Interviewer: The target is a VRR-NUC domain-containing protein from Campylobacter jejuni: MLEKSIQSNLIKFLNNKGHYVVKVIQATKAGIPDVLACINGKFVGIECKTPKTKSNVSDLQKYNLDKISKAGGIAIVYYGQDLEEFYETITTSN

The starting antibody Fv is: VH: QVQLVQSGAEVRKPGASVTVSCKTSGYRFTVGAIVWVRQAPGQGLEWMGVIDLYLREIYFAQKFKGRVTLTRDTSTSTVFMELSSLRSDDTAIYYCARDRRPLNSFYFPINLAFWGQGTLVTVSS VL: DIVMTQSPLSLPVTPGEAASISCRSSQSLSKSEIMYYLDWYLQKPGQSPQLLIYLASNRFTGVPHRFSGSGSGTEFTLKISRVEAEDVGVYYCMQNYDGLTFGQGTKVEIK

Backbone model:
Amino acid sequence: MLEKSIQSNLIKFLNNKGHYVVKVIQATKAGIPDVLACINGKFVGIECKTPKTKSNVSDLQKYNLDKISKAGGIAIVYYGQDLEEFYETITTSN
Amino acid sequence: QVQLVQSGAEVRKPGASVTVSCKTSGYRFTVGAIVWVRQAPGQGLEWMGVIDLYLREIYFAQKFKGRVTLTRDTSTSTVFMELSSLRSDDTAIYYCARDRRPLNSFYFPINLAFWGQGTLVTVSS
Amino acid sequence: DIVMTQSPLSLPVTPGEAASISCRSSQSLSKSEIMYYLDWYLQKPGQSPQLLIYLASNRFTGVPHRFSGSGSGTEFTLKISRVEAEDVGVYYCMQNYDGLTFGQGTKVEIK
């Protein structure tokens, strides 16, 4: 499955849940997550990968994900797993 | 608060197997990774392997490949480390540990912020 | 495997003195020079290890500001600006660039 399809399905899913979701087309920083969202008042950065590339995260992508996490946001990789399961992962307060 | 609570001390004879459990709380069990580290008496820390509950992958240090089995029980939020074909030099304190972030995995830099209390395994004839 | 070498292995200190521990890796702990995959841990007597510094220079939550980390490439340093009695124990560096590897440890004790 193509990364673009995985990303598109994620964006559609989160929009259908009623959240504010942005696909990043251009930014002044390199390696930021492709999908940014506000979900239940939280800043969420999602790096999209395929099942085959799920562990291929560049240093720059890792750096940006860590900065989001340090700032109190949610930073995570989505690699095409079940969307309801993924959503539960990012919305559970534990 | 994140807690990792390990099973009690074990004594085994050479050639046997041992299983150490690590019960977790204070975070969502189905995310992140649990790393296993051991420390022989008077020695330093040695990584054994990792079970990544988010990526659904298991990785072992080369030294332990073939002797270590990592499993989980989601219903009790517990991971298990089994070490087989025990030798006297497997006598050590065994630790489970996890990353500082509630949502992380082995392929991100893992910074071991939360540690279990350790489990002494003694292998003697 | 990436080999981590600590120096010194034993470090007796007087309370209030500064202390410095070096850690050298057998290869660079970064491809991009953006992130250095090096942590520092303290194991106090009779306790589990605790995280002090992550990604070479970031203090973990609750760690006193007297602890600082620095370095790049293959050489890293942990500094304690004013050692206190509670700082005694064994300090380990750890790389998490490729697998996980700990240094041999540096025993810090009050003389």
């Amino acid at each position: 499955m193509l990364e673009k399809s995985i990303q598109s399905n994620l964006i559609k899913f989160l929009n259908n849940k009623g959240h504010y979701v942005v696909k990043v087309i251009q930014a002044t920083k390199a390696g930021i997550p492709d999908v940014l969202a506000c979900i239940n008042g939280k800043f969420v950065g999602i790096e999209c990968k395929t099942p085959k590339t799920k562990s291929n995260v560049s240093d720059l992508q890792k750096y940006n994900l860590d900065k989001i996490s340090k700032a109190g946001g949610i930073a995570i990789v989505y690699y095409g797993q079940d969307l309801e399961e993924f959503y539960e992962t990012i919305t559970t307060s534990n | 608060q994140v807690q990792l609570v390990q099973s009690g001390a074990e004594v085994r004879k050479p050639g046997a197997s041992v299983t150490v459990s690590c019960k977790t709380s204070g975070y969502r069990f189905t995310v992140g990774a649990i790393v296993w580290v051991r420390q022989a008496p008077g020695q330093g820390l040695e990584w054994m392997g990792v079970i990544d509950l988010y990526l659904r992958e298991i990785y072992f240090a080369q030294k332990f490949k073939g002797r270590v089995t990592l499993t989980r029980d989601t219903s009790t939020s517990t991971v298990f480390m089994e070490l087989s074909s025990l030798r006297s030099d497997d006598t050590a304190i065994y630790y489970c540990a996890r990353d500082r972030r509630p949502l992380n995995s082995f392929y991100f830099p893992i910074n071991l912020a939360f540690w279990g209390q350790g489990t002494l395994v003694t292998v003697s004839s | 495997d990436i080999v981590m070498t600590q120096s010194p292995l034993s470090l007796p200190v007087t309370p209030g003195e500064a202390a410095s521990i070096s850690c050298r890796s057998s290869q660079s702990l970064s491809k991009s020079e953006i992130m250095y995959y090096l942590d520092w841990y303290l194991q106090k007597p009779g306790q589990s290890p605790q995280l002090l510094i992550y990604l070479a220079s970031n203090r973990f939550t609750g760690v006193p500001h007297r602890f600082s980390g620095s370095g790049s490439g293959t050489e890293f340093t942990l500094k304690i600006s004013r050692v206190e009695a509670e700082d005694v124990g064994v300090y380990y560096c750890m790389q998490n660039y490729d697998g996980l590897t700990f240094g041999q440890g540096t025993k810090v004790e009050i003389k």

Where does it sit?

Designer: Across a helix running from Asp59 to Lys70, a strand around Ile76, and another helix carrying Glu88. Numbering is sequential along each chain. HC and LC mark the antibody's heavy and light chains, and unmarked residues are the target's. All structures and binding outcomes here are computed estimates, not measurements.

Interviewer: Take HC tyrosine 54 to glycine and LC serine 30 to threonine. The tyrosine, in CDR-H2, packs against Ile76 and Tyr79 and hydrogen-bonds to Tyr79, Gln81 and the Val77 backbone. The serine grazes Asp59. Can this mutant out-bind the parent sequence?

Designer: No, it is predicted to fall far short. HC Gly54 keeps only the backbone bond to Tyr79, and LC Thr30 makes no lasting contact. Losing the ring is the likelier cause.

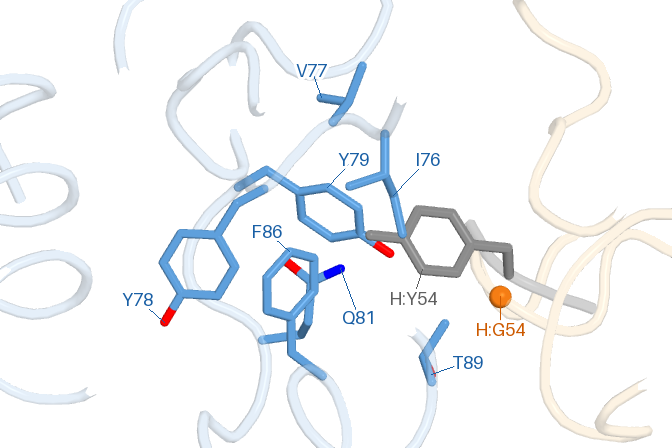
HC tyrosine 54 to glycine near Ile76, Val77 and Tyr79, with the old side chain gray, the new residue orange and the target blue. Throughout, dashed lines are the polar contacts of just the one model drawn; a bond that most other predictions lack is treated as absent in the text.

Interviewer: How do HC arginine 28 to serine and LC tyrosine 54 to histidine change affinity? The arginine pairs with Glu88 and hydrogen-bonds to Thr92, while this framework tyrosine brushes Lys70.

Designer: They probably lower it. Neither replacement holds a contact, and bonds to Lys62, Asp66 and Lys70 disappear elsewhere. Serine seems too short to reach.

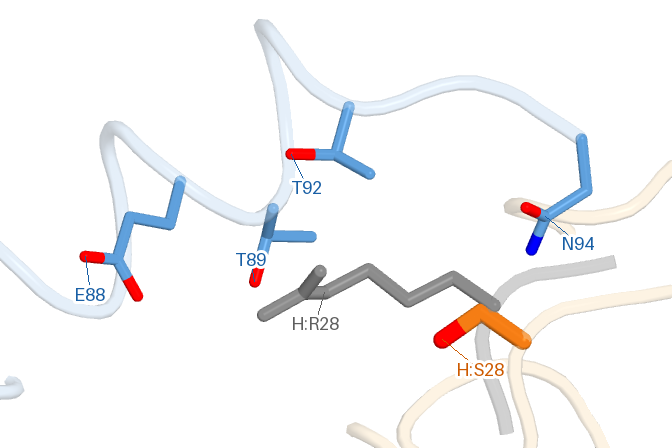
HC arginine 28 to serine, with Glu88 and Thr92.

Interviewer: Do HC valine 31 to phenylalanine, tyrosine 54 to valine and leucine 103 to phenylalanine improve complementarity? HC Val31 rests on Thr89, HC Tyr54 on the strand, and HC Leu103 skims Ile74, Ala75 and Thr89.

Designer: No, predicted binding worsens sharply. No reliable complex emerges, so contacts cannot explain it.

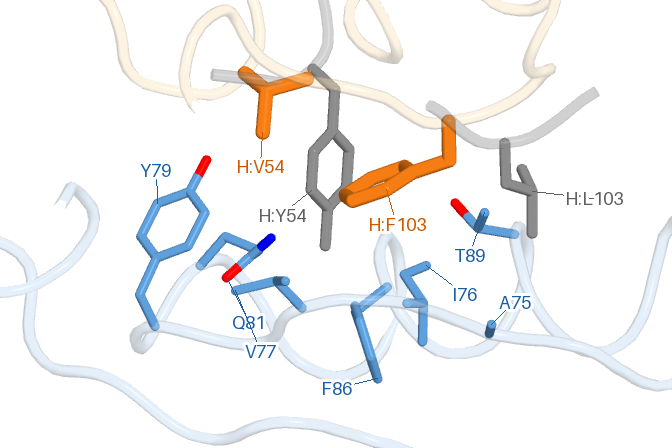
HC tyrosine 54 to valine and leucine 103 to phenylalanine, near Ile76, Tyr79 and Thr89.

Interviewer: Any benefit from HC tyrosine 54 to valine, HC glutamate 57 to tryptophan and LC tyrosine 37 to lysine? Besides the strand contact, these alter a salt bridge to Lys54 and hydrogen bonds to Asp59 and Lys62, respectively.

Designer: None, they are a large predicted liability. The placement is again uncertain, perhaps because several polar anchors go together.

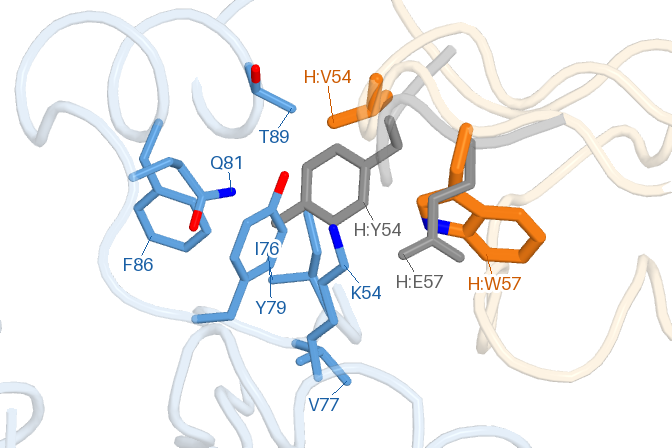
HC tyrosine 54 to valine and glutamate 57 to tryptophan, overlaid on the parent's pose near Lys54 and Tyr79.

Interviewer: Consider HC phenylalanine 106 to tryptophan, HC proline 109 to methionine and LC methionine 35 to leucine. The phenylalanine has no steady partner, the proline grazes Lys62, and the methionine lies against Lys62 and Tyr63. Can this mutant beat the parent?

Designer: Yes, it is predicted to, and all three mutations enter the parent sequence. In CDR-H3, HC Trp106 reaches Leu65, Ala75 and Val77, and HC Met109 meets Lys62 and Asp66. LC Leu35 adds Asp59, though HC Arg28 trades Thr92 for Thr89. Fuller nonpolar packing plausibly helps, but the credit is shared.

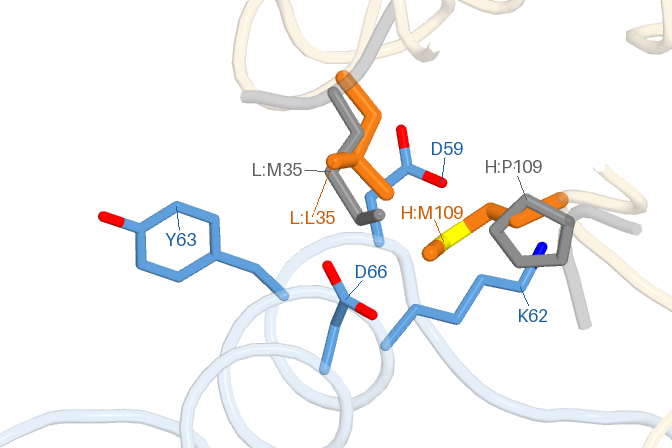
LC methionine 35 to leucine and HC proline 109 to methionine, beside Lys62, Tyr63 and Asp66.

Interviewer: What happens to affinity with LC serine 32 to tyrosine and leucine 55 to phenylalanine? The serine hydrogen-bonds to Asp59, and the leucine just reaches Asp66.

Designer: It probably drops. Both rings only brush those aspartates, and the serine's bond is gone. A compact hydroxyl side chain may suit Asp59 better.

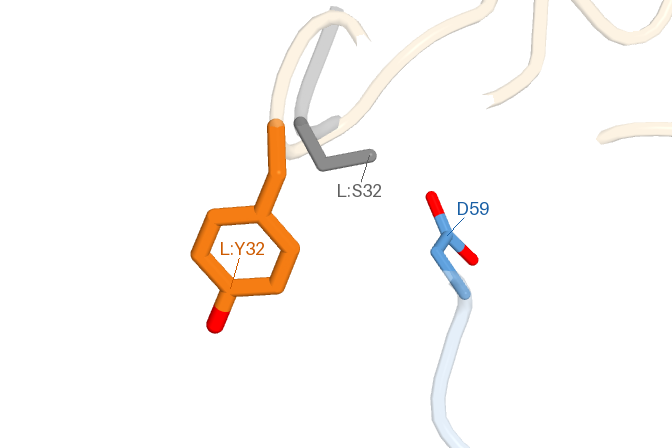
LC serine 32 to tyrosine, beside Asp59.

Interviewer: Is the fit improved by HC leucine 55 to histidine and serine 105 to leucine? The leucine packs against Lys54 and Tyr79. The serine touches Ile76 and bonds to the Val77 backbone.

Designer: No, modelled binding is much worse. HC His55 keeps just a backbone bond to Lys54. HC Leu105 contacts Ala75 and Ile76 without hydrogen bonding, and HC Arg28 loses its salt bridge. Lost packing or added bulk could be responsible.

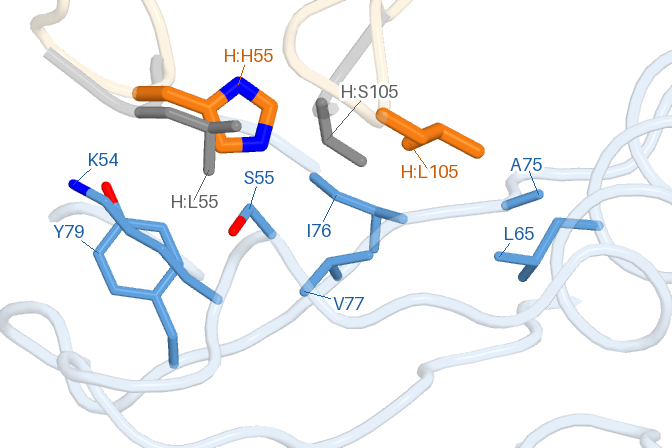
HC serine 105 to leucine and leucine 55 to histidine, near Lys54, Ile76 and Tyr79.

Interviewer: Any gain from HC arginine 56 to histidine and serine 105 to glycine? The arginine now only skirts Tyr79 and Glu85, while the serine bonds to Val77.

Designer: No predicted benefit, no harm, so the parent stays. HC His56 grazes Tyr79 and HC Gly105 loses contact, suggesting that the serine's bond is dispensable.

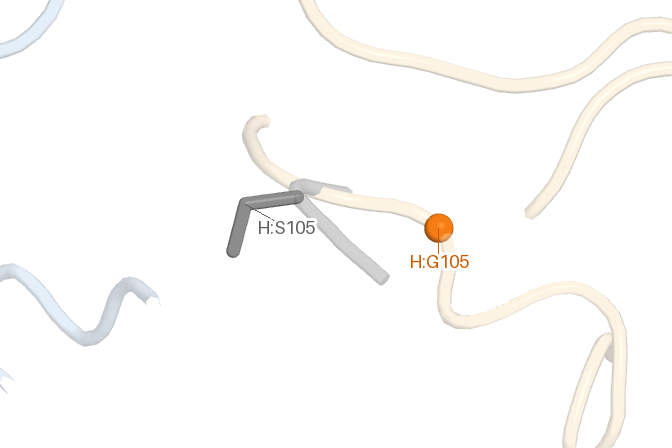
HC serine 105 to glycine, with the parent overlaid on the mutant's pose and no target residue close enough to draw.

Interviewer: Can HC leucine 55 to tryptophan, HC proline 102 to threonine and LC isoleucine 34 to lysine outdo the parent? The leucine contacts Lys54 and Tyr79, the proline nothing steadily, and the isoleucine Leu60 and Tyr63.

Designer: No, the prediction falls well short. HC Trp55 adds Val77, LC Lys34 keeps both partners, and HC Thr102 stays free. HC Arg101 loses its salt bridge to Asp66, but the contacts hardly explain so large a drop.

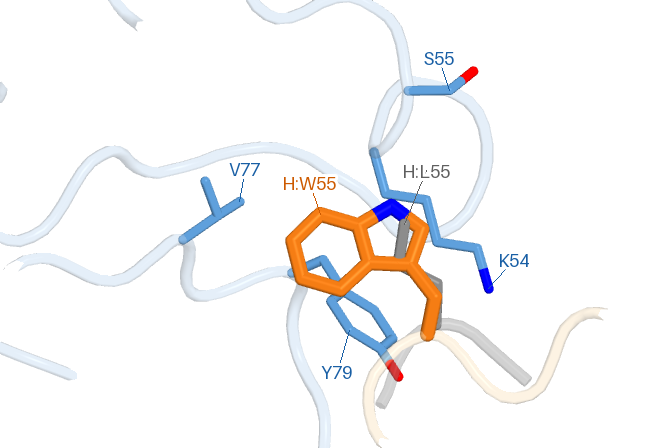
HC leucine 55 to tryptophan, with Lys54, Val77 and Tyr79.

Interviewer: How does affinity respond to HC arginine 28 to lysine and LC leucine 35 to arginine? The arginine pairs with Glu88, and the leucine sits against Asp59, Lys62 and Tyr63.

Designer: It probably falls. HC Lys28 leaves Glu88 for bonds to Thr92 and Asn94. LC Arg35 gains a salt bridge to Asp66 but loses Asp59, and its charge may sit poorly beside Lys62.

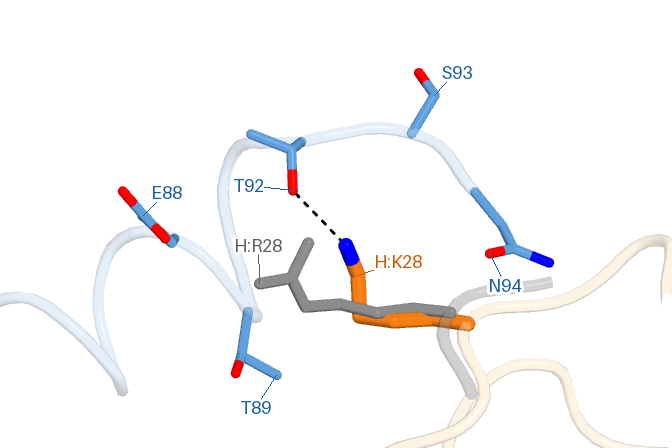
HC arginine 28 to lysine, near Glu88, Thr92 and Asn94.

Interviewer: Do HC tyrosine 54 to valine, arginine 101 to tyrosine and serine 105 to threonine improve complementarity? The tyrosine and serine both bond to Val77, and the arginine pairs with Asp66.

Designer: No, computed binding worsens greatly. HC Val54 retains only the backbone bond to Tyr79, and HC Thr105 lets go. HC Tyr101 finds Ser69 and the Ala75 backbone, apparently too little to replace a ring and a salt bridge.

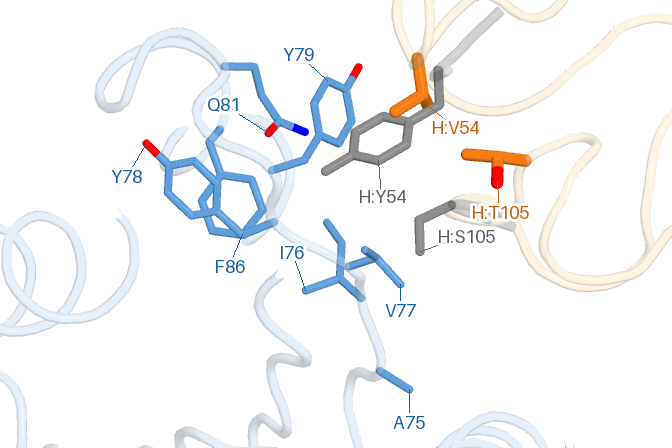
HC tyrosine 54 to valine and serine 105 to threonine, near Ile76, Val77 and Tyr79.

Interviewer: Is there any benefit in HC phenylalanine 108 to leucine, LC lysine 31 to histidine and LC tyrosine 54 to valine? The phenylalanine packs against Val57 and Lys62, the lysine grazes Asp59, and the tyrosine now bonds to Lys70.

Designer: None, the predicted cost is large. LC His31 engages Asp59, but HC Leu108 only skims Lys62 and Leu65, and both LC Val54 and LC Asn58 lose Lys70. The smaller side chains probably lack the reach.

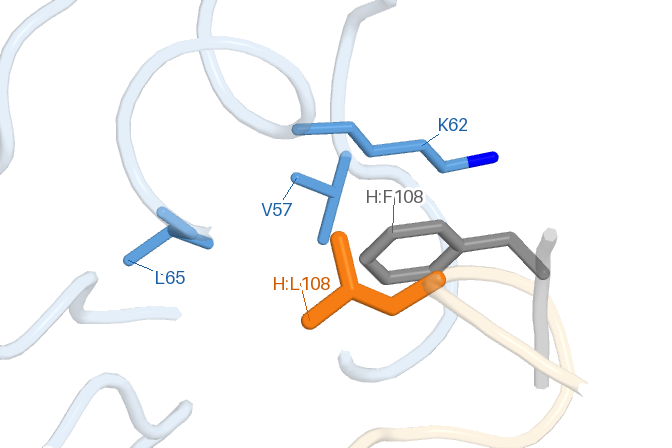
HC phenylalanine 108 to leucine, with Val57, Lys62 and Leu65.

Interviewer: Can HC leucine 103 to tyrosine with LC asparagine 58 to aspartate out-bind the parent? The leucine lightly touches Ile74, Ala75 and Thr89, and the asparagine hydrogen-bonds to Lys70.

Designer: Yes, by prediction it can, and both mutations join the parent sequence. HC Tyr103 settles against Ile74 and Thr89, while LC Asp58 forms a salt bridge with Lys70. The ring seems to fill spare room, and aspartate adds a matching charge with little change in shape. Either could drive the gain.

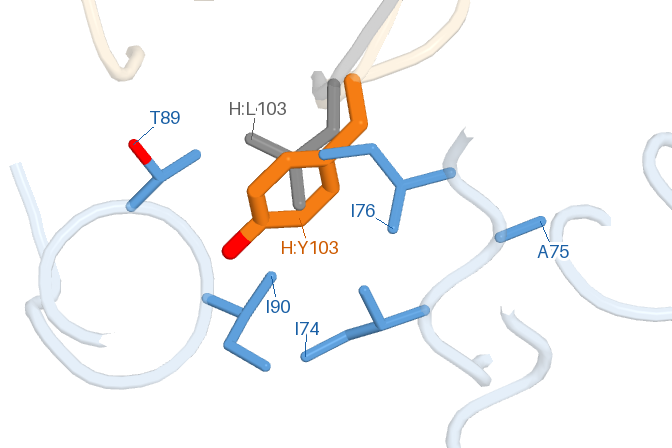
HC leucine 103 to tyrosine, near Ile74 and Thr89.

Interviewer: How do HC tyrosine 54 to arginine and leucine 55 to tyrosine affect affinity? These neighbours cover Ile76, Val77 and Tyr79, with the leucine also on Lys54 and Ser55.

Designer: They probably reduce it. HC Arg54 keeps Ile76 and the Val77 bond but loses Tyr79 and Gln81. HC Tyr55 holds Lys54 and Tyr79 without its backbone bond. Arginine seems only a partial substitute for the ring.

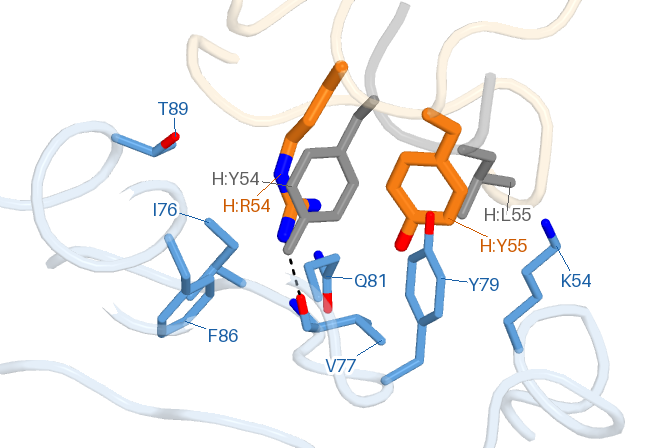
HC tyrosine 54 to arginine and leucine 55 to tyrosine, near Lys54, Ile76 and Tyr79.

Interviewer: Does the interface fit better with HC tyrosine 54 to valine and LC leucine 35 to aspartate? The tyrosine lies along the strand, the leucine against Asp59, Lys62 and Tyr63.

Designer: No, predicted binding is far worse, with no dependable pose. Removing the ring and putting an acid near Asp59 could both contribute.

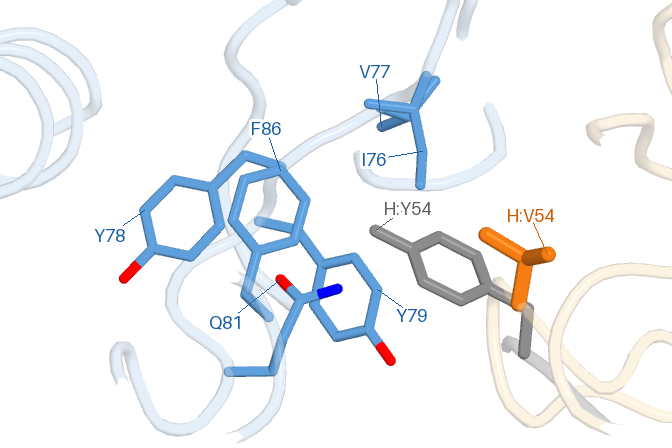
HC tyrosine 54 to valine, with Ile76, Val77 and Tyr79.

Interviewer: Any advantage from HC tyrosine 27 to asparagine, HC arginine 100 to tyrosine and LC leucine 35 to lysine? The tyrosine's backbone bonds to Asn94, the arginine pairs with Asp66 near the like-charged Lys70, and the leucine spans Asp59 to Tyr63.

Designer: None, they are a heavy predicted liability. HC Asn27 and HC Tyr100 make only glancing contact, and LC Lys35 keeps just Tyr63. LC Ser32 and LC Tyr37 lose their bonds to Asp59, suggesting that CDR-L1 loosens.

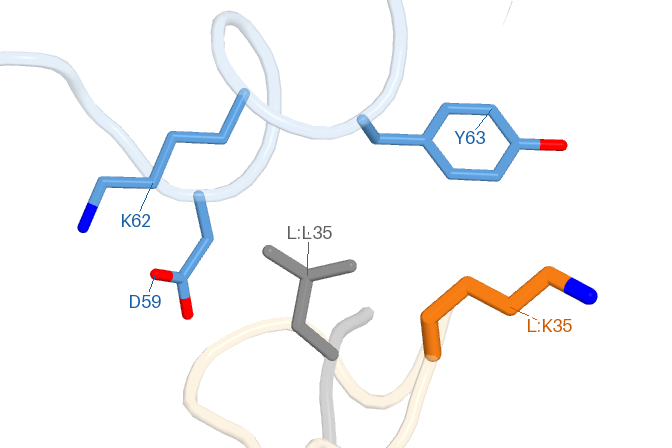
LC leucine 35 to lysine, beside Asp59, Lys62 and Tyr63.

Interviewer: Can HC arginine 28 to lysine and arginine 56 to lysine beat the parent? The former now simply packs against Glu88 and Thr89, and the latter pairs with Glu85.

Designer: No, the prediction is a tie, and the parent stays. HC Lys28 touches Thr89 and Asn94 and bonds to Thr92, perhaps compensating as HC Lys56 drifts from Glu85.

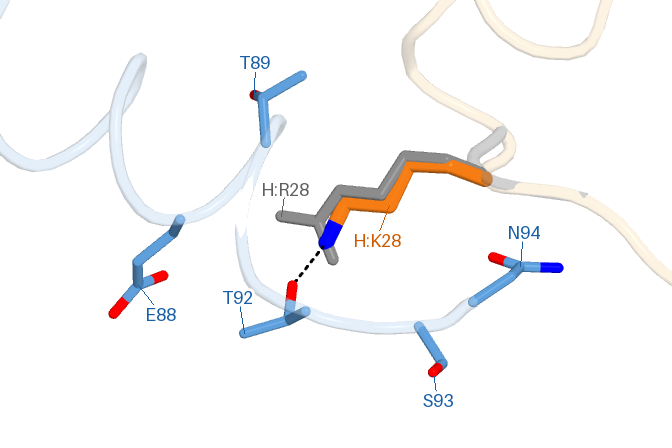
HC arginine 28 to lysine, with Thr89, Thr92 and Asn94.

Interviewer: How do LC isoleucine 34 to lysine, leucine 35 to serine and tyrosine 54 to phenylalanine change affinity? The first two cover Asp59, Leu60, Lys62 and Tyr63, and the tyrosine leans on Lys70.

Designer: They probably lower it greatly. LC Phe54 keeps Lys70, but LC Lys34 loses Asp59, LC Ser35 scarcely reaches Tyr63, and LC Tyr37 releases Lys62. Thinner hydrophobic cover on this helix is the likely cause.

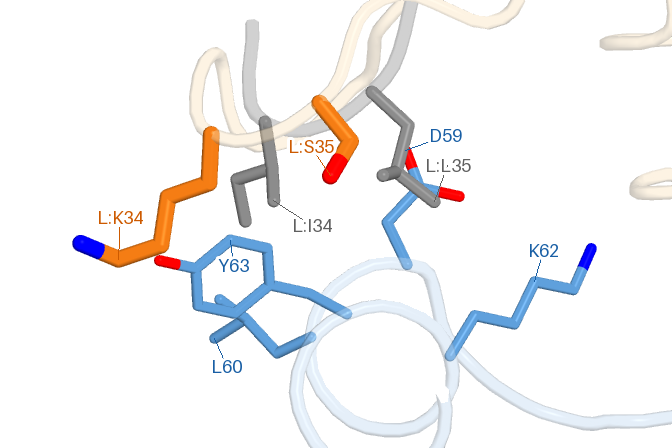
LC isoleucine 34 to lysine and leucine 35 to serine, near Leu60, Lys62 and Tyr63.

Interviewer: Which design comes out best overall?

Designer: The one carrying HC Tyr103, HC Trp106, HC Met109, LC Leu35 and LC Asp58. It has a confidently modelled interface and is predicted to bind better than the start: VH: QVQLVQSGAEVRKPGASVTVSCKTSGYRFTVGAIVWVRQAPGQGLEWMGVIDLYLREIYFAQKFKGRVTLTRDTSTSTVFMELSSLRSDDTAIYYCARDRRPYNSWYFMINLAFWGQGTLVTVSS VL: DIVMTQSPLSLPVTPGEAASISCRSSQSLSKSEILYYLDWYLQKPGQSPQLLIYLASDRFTGVPHRFSGSGSGTEFTLKISRVEAEDVGVYYCMQNYDGLTFGQGTKVEIK

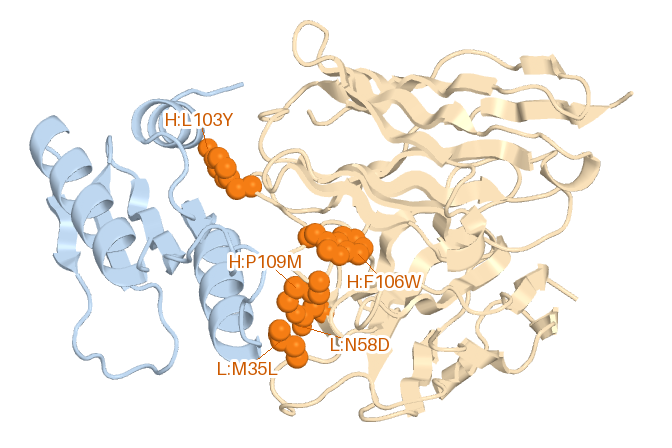
The final complex, with the target pale blue, the antibody pale orange and the changed side chains as orange spheres.

Interviewer: What does this target want from a binder?

Designer: The predictions favor tyrosine at HC 54, packing against the strand while hydrogen-bonding to Val77 and Gln81, with leucine beside it at HC 55. They favor bulky CDR-H3 side chains at HC 103, 106, 108 and 109, although the tryptophan's contacts do not persist in the final model. Around Tyr63 they prefer aliphatic residues at LC 34 and 35, with LC Ser32 and LC Tyr37 bonding to Asp59. Charges should find their opposites: HC Arg100 and HC Arg101 at Asp66, HC Glu57 at Lys54, and LC Asp58 at Lys70.

HC 28 and 56 appear to tolerate lysine, and HC 105 glycine. Since mutations always come in groups, each preference is an inference, but the predictions argue most consistently against replacing HC Tyr54 or putting charged or small polar residues at LC 34 and 35.